# Shaping a minibinder against the UPF0235 protein Pan54_28360

How does a small protein grip a surface made largely of serines, prolines and lysines? That was the problem posed by this site on the bacterial UPF0235 protein Pan54_28360. Its loops and strands offered only scattered hydrophobic surface, and any polar group that a binder buried would need a partner in place of water.

The target sequence was: MGRLHLKVVPSSSRDQIVGWLGEALKIKVKAPPEKGKANASVIELIATKLNIPRESMSLISGETSPVKVIEIQGVDNPQLKQRVEDALNSI

The starting design, a minibinder of 68 residues, was: MSPRKRRIVDAYLELVRRLGKDPVGFNWMAPAFQRRLRRALRRRGLTVTTEDLGDAIDEYKDEQIDAQ

Modelled complex:
């Protein structure tokens, strides 16, 4: 299992995995923060861009904060880092 | 941040704070809000596209989040 630390910018002009900001992955989503909409969009973007099943991911910290942690089953931290790097290098 | 973007952000912050909302999370893309913001900017001699709004507001939000 791995953990992905995030900094999320909600209500942005686009959905995007931006890159590393220190130890956190900076993510932009168009969805607003209310009613879990931004959280759902973040999970969907990660699932799509990193090729990780939605059902393997859970938000374990930061439900109402831009600083979030997602726990991912079946993928460890080195594998997560590699998937992020691959996604950032894909134009 | 460019002077043009700063003018957009200043108007944005004034409106959002008057509504009692957090400007970092606020959904600026709502049509009614964009109409108010464009009107406020036009009164100050600025005509903007939705892309102009997004660029400026995204940069503001980036600065706030990056500092956390």
């Amino acid at each position: 299992m791995g953990r992905l630390h995030l900094k999320v910018v909600p209500s942005s002009s686009r959905d995007q995995i931006v890159g590393w900001l220190g130890e956190a992955l900076k993510i932009k989503v168009k969805a607003p923060p209310e009613k879990g909409k931004a959280n759902a969009s973040v999970i969907e973007l990660i699932a799509t861009k990193l090729n990780i099943p939605r059902e393997s991911m859970s938000l374990i910290s930061g439900e109402t904060s831009p600083v979030k942690v997602i726990e991912i089953q079946g993928v460890d931290n080195p594998q997560l880092k590699q998937r992020v790097e691959d996604a950032l290098n894909s134009i | 941040m460019s002077p043009r973007k700063r003018r957009i952000v200043d108007a944005y912050l004034e409106l959002v704070r008057r509504l009692g909302k957090d400007p970092v999370g606020f959904n600026w893309m709502a049509p009614a809000f964009q109409r108010r913001l464009r009107r406020a900017l036009r009164r100050r001699g600025l005509t903007v596209t939705t892309e102009d709004l997004g660029d400026a507001i995204d940069e503001y939000k980036d600065e706030q989040i990056d500092a956390q």

Every structure and every effect on binding here was a computational judgment of a predicted interface, never a measurement.

The binder met the target through a loop around its own W28, its third helix and its C-terminal tip. Each variant was made from the best design so far, called the template, and was compared with it. All substitutions were in the binder.

## 1. I65->Q

I65, on helix 3, lay against the target's K7, V9 and P66. Replacing it with glutamine was predicted to be very harmful, and no reliable binding pose emerged. Valine, proline and the stem of a lysine form a nonpolar patch, which probably suited isoleucine better than an amide.

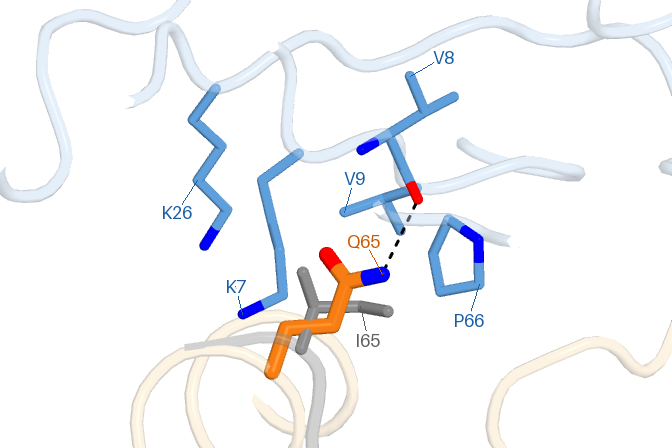
I65->Q is shown near target K7, V9 and P66, with the old side chain gray, the new one orange and the target's residues blue. The close-ups each come from a single predicted structure, whose polar contacts are dashed; a bond that most other predictions lack is treated as absent in the text.

## 2. D58->H

Earlier in the same helix, D58 touched target S12 and S13 and hydrogen-bonded to the backbone and side chain of S13. With histidine there, the modelled interaction got much weaker, and the binder could not be placed with confidence. A compact carboxylate can accept hydrogen bonds from a backbone NH and a hydroxyl together, an arrangement the ring probably could not copy.

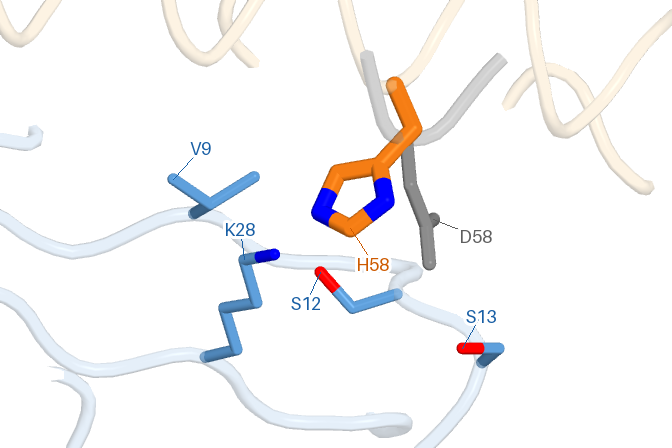
D58->H is shown beside target S12 and S13.

## 3. D66->A

D66, near the end of helix 3, formed a salt bridge with target K26 and rested against target L21. Cutting it back to alanine was predicted to be severely damaging. The complex had no dependable pose, plausibly because a methyl group could not replace the charge pairing.

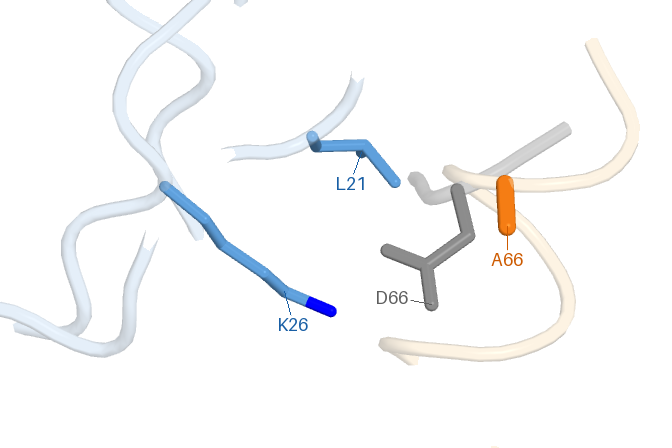
D66->A is shown with target L21 and K26.

## 4. M29->H

In the binder's loop, M29 leaned on target S11 and K30. Histidine at this position was predicted to be helpful, and the variant became the template.

H29 hydrogen-bonded to the backbone of target S12. Elsewhere, binder N27 came to rest on target P32, while binder D58 stopped packing against target S12. The gain may have come from a compact polar ring seating the whole loop more comfortably.

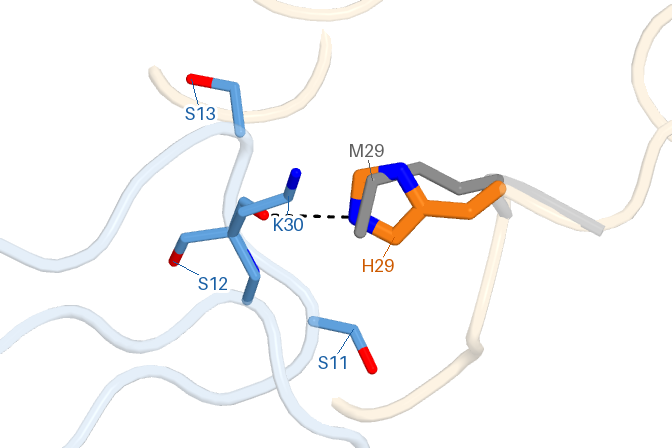
M29->H is shown among target S11, S12, S13 and K30.

## 5. N27->T

N27, the loop residue now lying on target P32, was changed to threonine. This variant underperformed in silico. T27 made a hydrogen bond to target S11, but binder W28 lost its own bond to that serine's backbone and its contact with target S13. The branched side chain may have shifted the loop, costing its neighbor more than the new bond was worth.

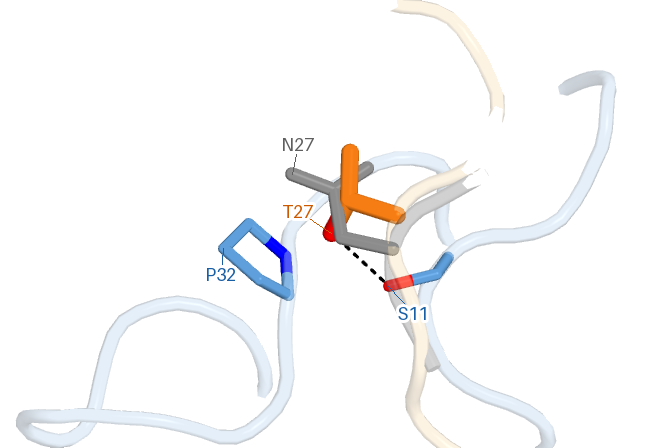
N27->T is shown with target S11 and P32.

## 6. K61->T

From helix 3, K61 reached across target V9 to hydrogen-bond with the backbone of target P10 and S11. Threonine in its place was predicted to be advantageous and was carried forward.

T61 only grazed target V9, while binder Q68 gained a hydrogen bond to target K7. These contacts did not fully explain the result. Perhaps the lysine's bonds had barely repaid the cost of immobilizing a long, charged side chain and stripping away its water.

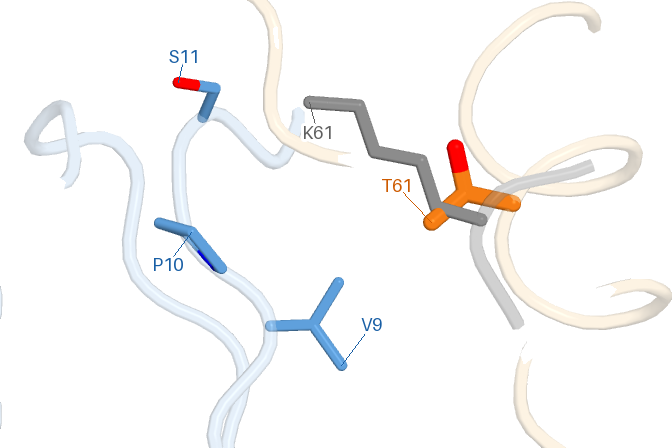
K61->T is shown alongside target V9, P10 and S11.

## 7. W28->A + H29->S + G54->Y + D58->H

All of these positions faced the target's serine loop. Binder W28 bonded to the backbone of target S11 and touched S13, while binder H29 touched target S11 and bonded to the S12 backbone. On helix 3, G54 skimmed target S13 and D58 hydrogen-bonded to it.

The combination was predicted to be very harmful, and it yielded no trustworthy pose. D58->H had already been damaging alone and might have sufficed, so the other substitutions could not be judged individually.

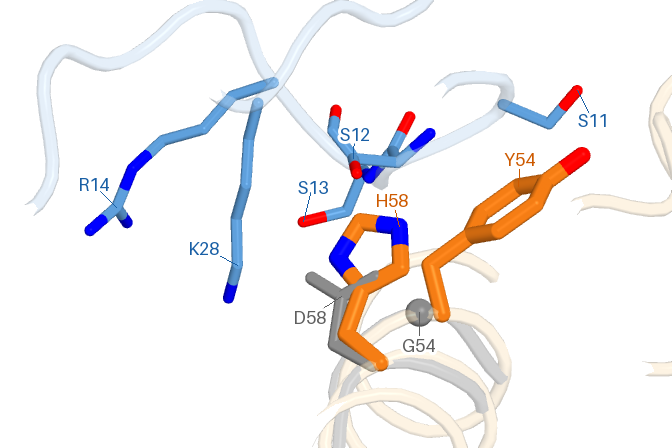
D58->H and G54->Y are shown near target S12, S13 and R14, with the variant laid onto the template's pose.

## 8. N27->Y + T61->Y + D62->Q + I65->T

In the template, N27 lay on target P32, T61 brushed target V9, D62 formed salt bridges with target K26 and K28, and I65 sat against target V9. Changing them together made the modelled interaction far weaker, and the binder's placement became uncertain. Losing an acid and a hydrophobic contact while adding bulky rings offered several possible causes, none isolated here.

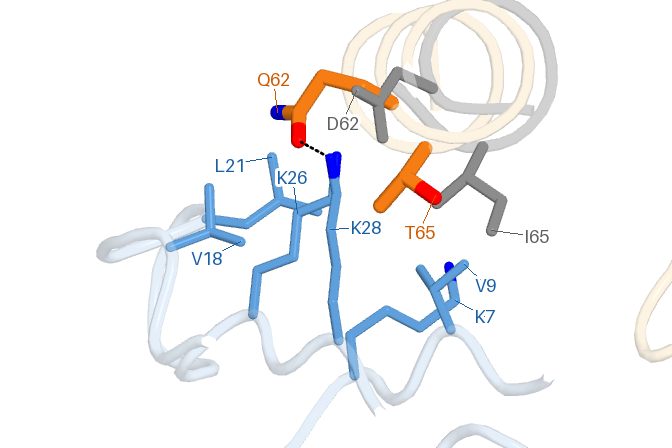
D62->Q and I65->T are shown facing target K7, V9, K26 and K28.

## 9. A30->E

A30, in the binder's loop, had no lasting contact with the target. Glutamate there was predicted to be tolerated, with essentially no change, and the template kept its alanine. E30 found no steady partner either, suggesting that extra negative charge did little unless it was positioned to meet a lysine.

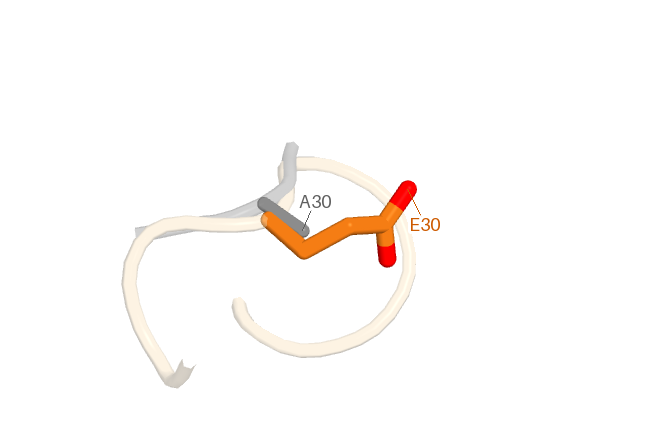
A30->E is shown with no target residue near enough to be drawn.

## 10. V24->I + G25->A + Y60->W + T61->K

Neither V24 in the loop nor Y60 on helix 3 consistently touched the target. G25 hydrogen-bonded through its backbone to target S11, and T61, here returned to lysine, had only glancing contact with target V9. The variant outperformed the template in silico, and all four substitutions were carried forward.

I24 lightly touched target P10, A25 kept the backbone bond to target S11, and binder F26 gained a backbone bond to the same serine. W60 made no steady contact. K61 again crossed target V9 to reach the backbone of P10 and S11.

A better-organized loop was one plausible reason, since alanine restricts a backbone more than glycine does. No single substitution could take the credit, however, particularly as threonine had earlier been preferred to lysine at position 61.

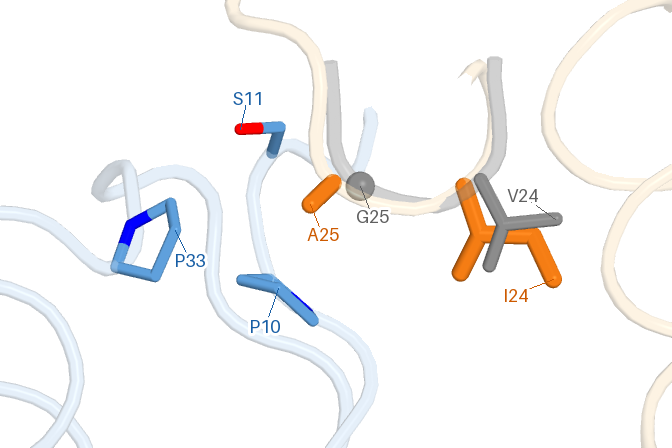
G25->A and V24->I are shown near target P10, S11 and P33.

## 11. K61->Y

The restored K61, lying over target V9 and bonded to the backbone of target P10 and S11, was exchanged for tyrosine. This was predicted to be highly damaging, and no convincing pose remained. Threonine had done well without those hydrogen bonds, so the likelier trouble was fitting a large, rigid ring into this space.

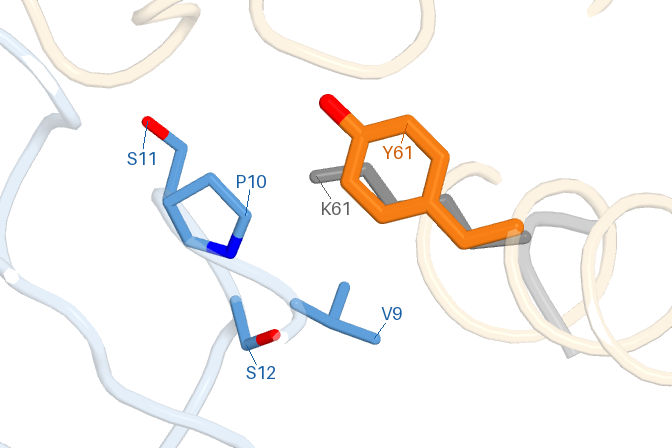
K61->Y is shown next to target V9, P10, S11 and S12.

## 12. G54->T

G54, on helix 3, made only the faintest contact with target S13. With threonine there, the variant underperformed by a wide margin in silico and had no well-defined pose. The lack of a side chain may have been exactly what let the helix approach the serine loop, so a position with little contact was not necessarily free to change.

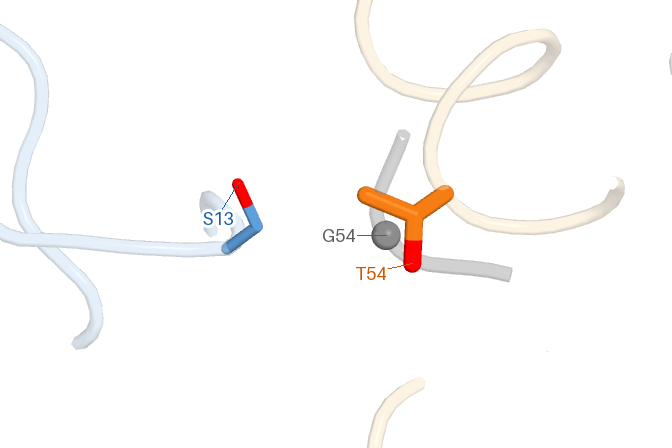
G54->T is shown opposite target S13.

## 13. I65->W

In this template, I65 rested on target K7 and V9. Tryptophan in its place was predicted to be strongly harmful. W65 retained those contacts and also reached target K26 and P66, so the contacts alone did not account for the loss. Taken with the glutamine variant, this suggested a need for the right size and shape as well as nonpolar character.

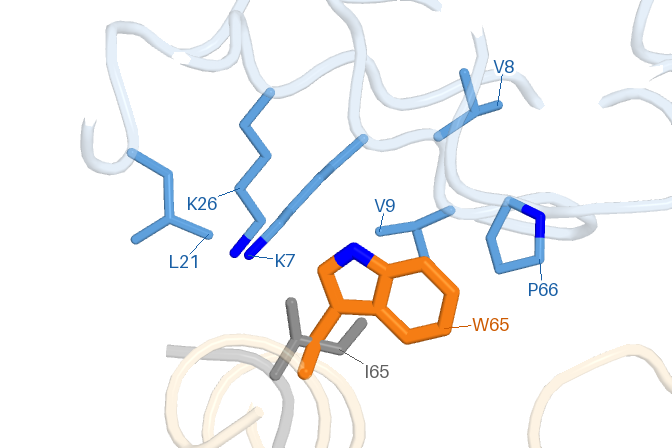
I65->W is shown among target K7, V9, K26 and P66.

## 14. D58->W

D58, still nestled against target S13 and bonded to its backbone and hydroxyl, was replaced by tryptophan. The modelled interaction became much weaker, with no reliable arrangement of the chains. As with histidine, the likely reason was that a ring had displaced a small hydrogen-bond acceptor from a close-fitting polar site.

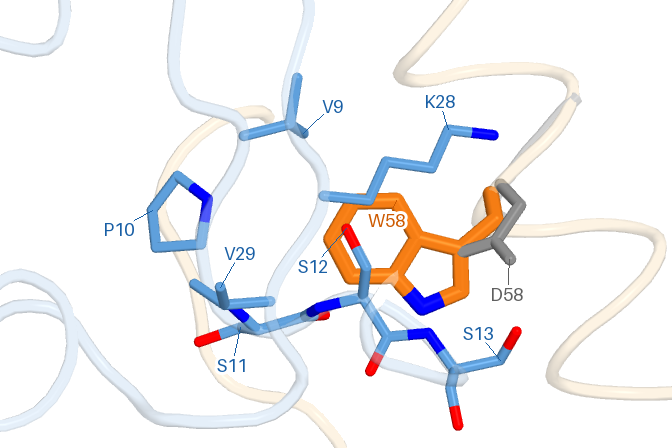
D58->W is shown near target S12, S13 and K28, with the variant superimposed on the template's pose.

## 15. N27->A + W28->Y + H29->Q + G54->F

Binder N27 touched target P32, and binder W28 engaged target S13 and the S11 backbone. Binder H29 bonded to the target's S12 backbone and lay against its K30, while binder G54 just brushed target S13. Together, the substitutions were predicted to be very damaging.

A27 and Y28 made only light contact with the serine loop, and binder F26 lost its backbone bond to target S11. Q29 preserved the bond to target S12, and F54 pressed on target S13. Binder A25 and D62 gained packing against target P33 and K26, respectively. The added packing apparently did not compensate for a looser hold on target S11, though the blame could not be assigned to one substitution.

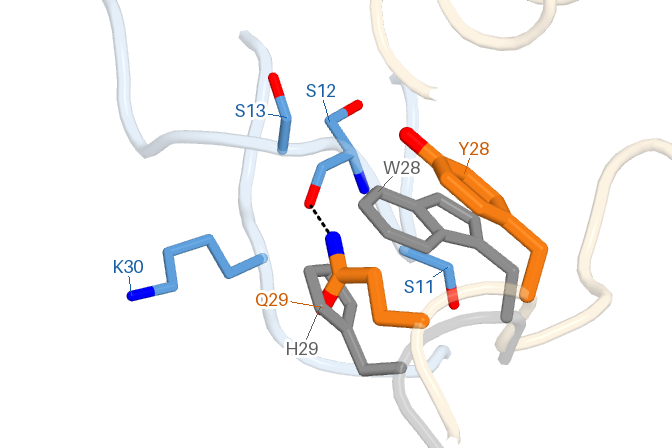
H29->Q and W28->Y are shown with target S11, S12, S13 and K30.

## 16. I24->K + D58->G + K61->R + I65->W

Before these changes, I24 grazed target P10, D58 bonded to target S13, K61 spanned target V9 to S11, and I65 lay on target K7 and V9. The variant greatly underperformed in silico, and its pose was unresolved. It removed the aspartate and included a tryptophan already predicted to be harmful, so it revealed little about lysine at 24 or arginine at 61.

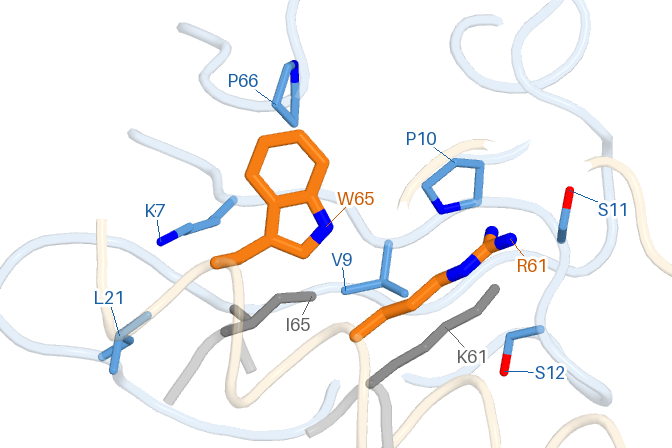
I65->W and K61->R are shown near target K7, V9, P10 and S11.

## 17. H29->K

H29, which bonded to the backbone of target S12 and touched target K30, was changed to lysine. The modelled interaction got far weaker. Yet K29 still bonded to the target's S12 backbone and also to its K30 backbone, so hydrogen bonding alone could not explain the preference for histidine. A flexible, positively charged chain beside a target lysine may have been less suitable than a compact, mostly neutral ring.

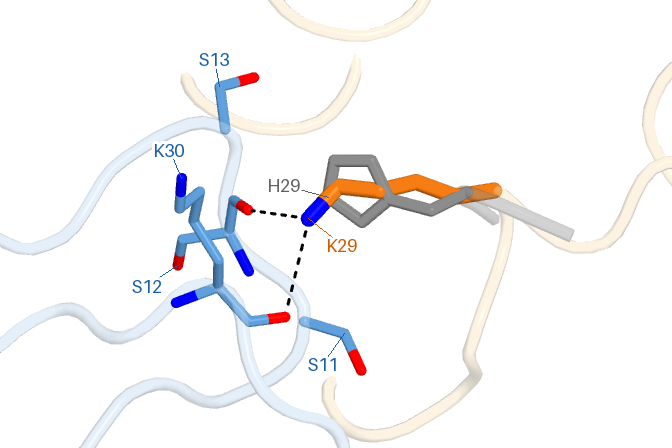
H29->K is shown beside target S12 and K30.

## The final design and what this target wants

The best design was variant 10, whose predicted binding was far better than that of the start and whose interface was modelled with confidence. It carried V24->I + G25->A + M29->H + Y60->W, with position 61 back at its original lysine.

Its sequence was: MSPRKRRIVDAYLELVRRLGKDPIAFNWHAPAFQRRLRRALRRRGLTVTTEDLGDAIDEWKDEQIDAQ

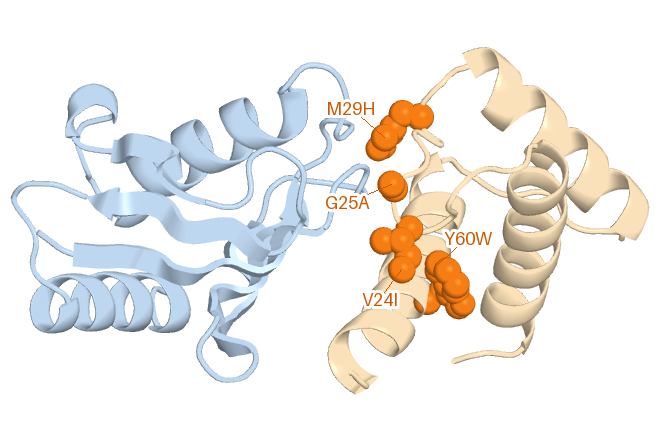
The whole final complex is shown with the target pale blue, the binder pale orange and the side chains that differ from the start as orange spheres.

At the target's serine loop, the predictions favored closely fitted hydrogen bonds. Target S11 was held by the binder's A25 and F26 backbones and by its W28, while binder N27 rested on target P32. Position 29 did best with histidine, bonded to target S12, and position 58 with aspartate, bonded to target S13. Glycine at 54 appeared to leave the necessary room.

Along the target's strands, the predictions favored well-placed acids beside a modest hydrophobic contact. Binder D66 paired with target K26, and binder D62 with target K26 and K28, although D62 was never changed alone. Isoleucine at 65 covered target K7 and V9, and binder Q68 hydrogen-bonded to that same lysine. Position 61 accepted either lysine or threonine.

The predictions disfavored aromatic rings at 58, 61 and 65, glutamine at 65, added bulk at 54, threonine at 27, lysine at 29 and loss of the acid at 66. On this polar surface, they rewarded side chains that fitted their place and preserved their neighbors' bonds over those that simply touched more of the target.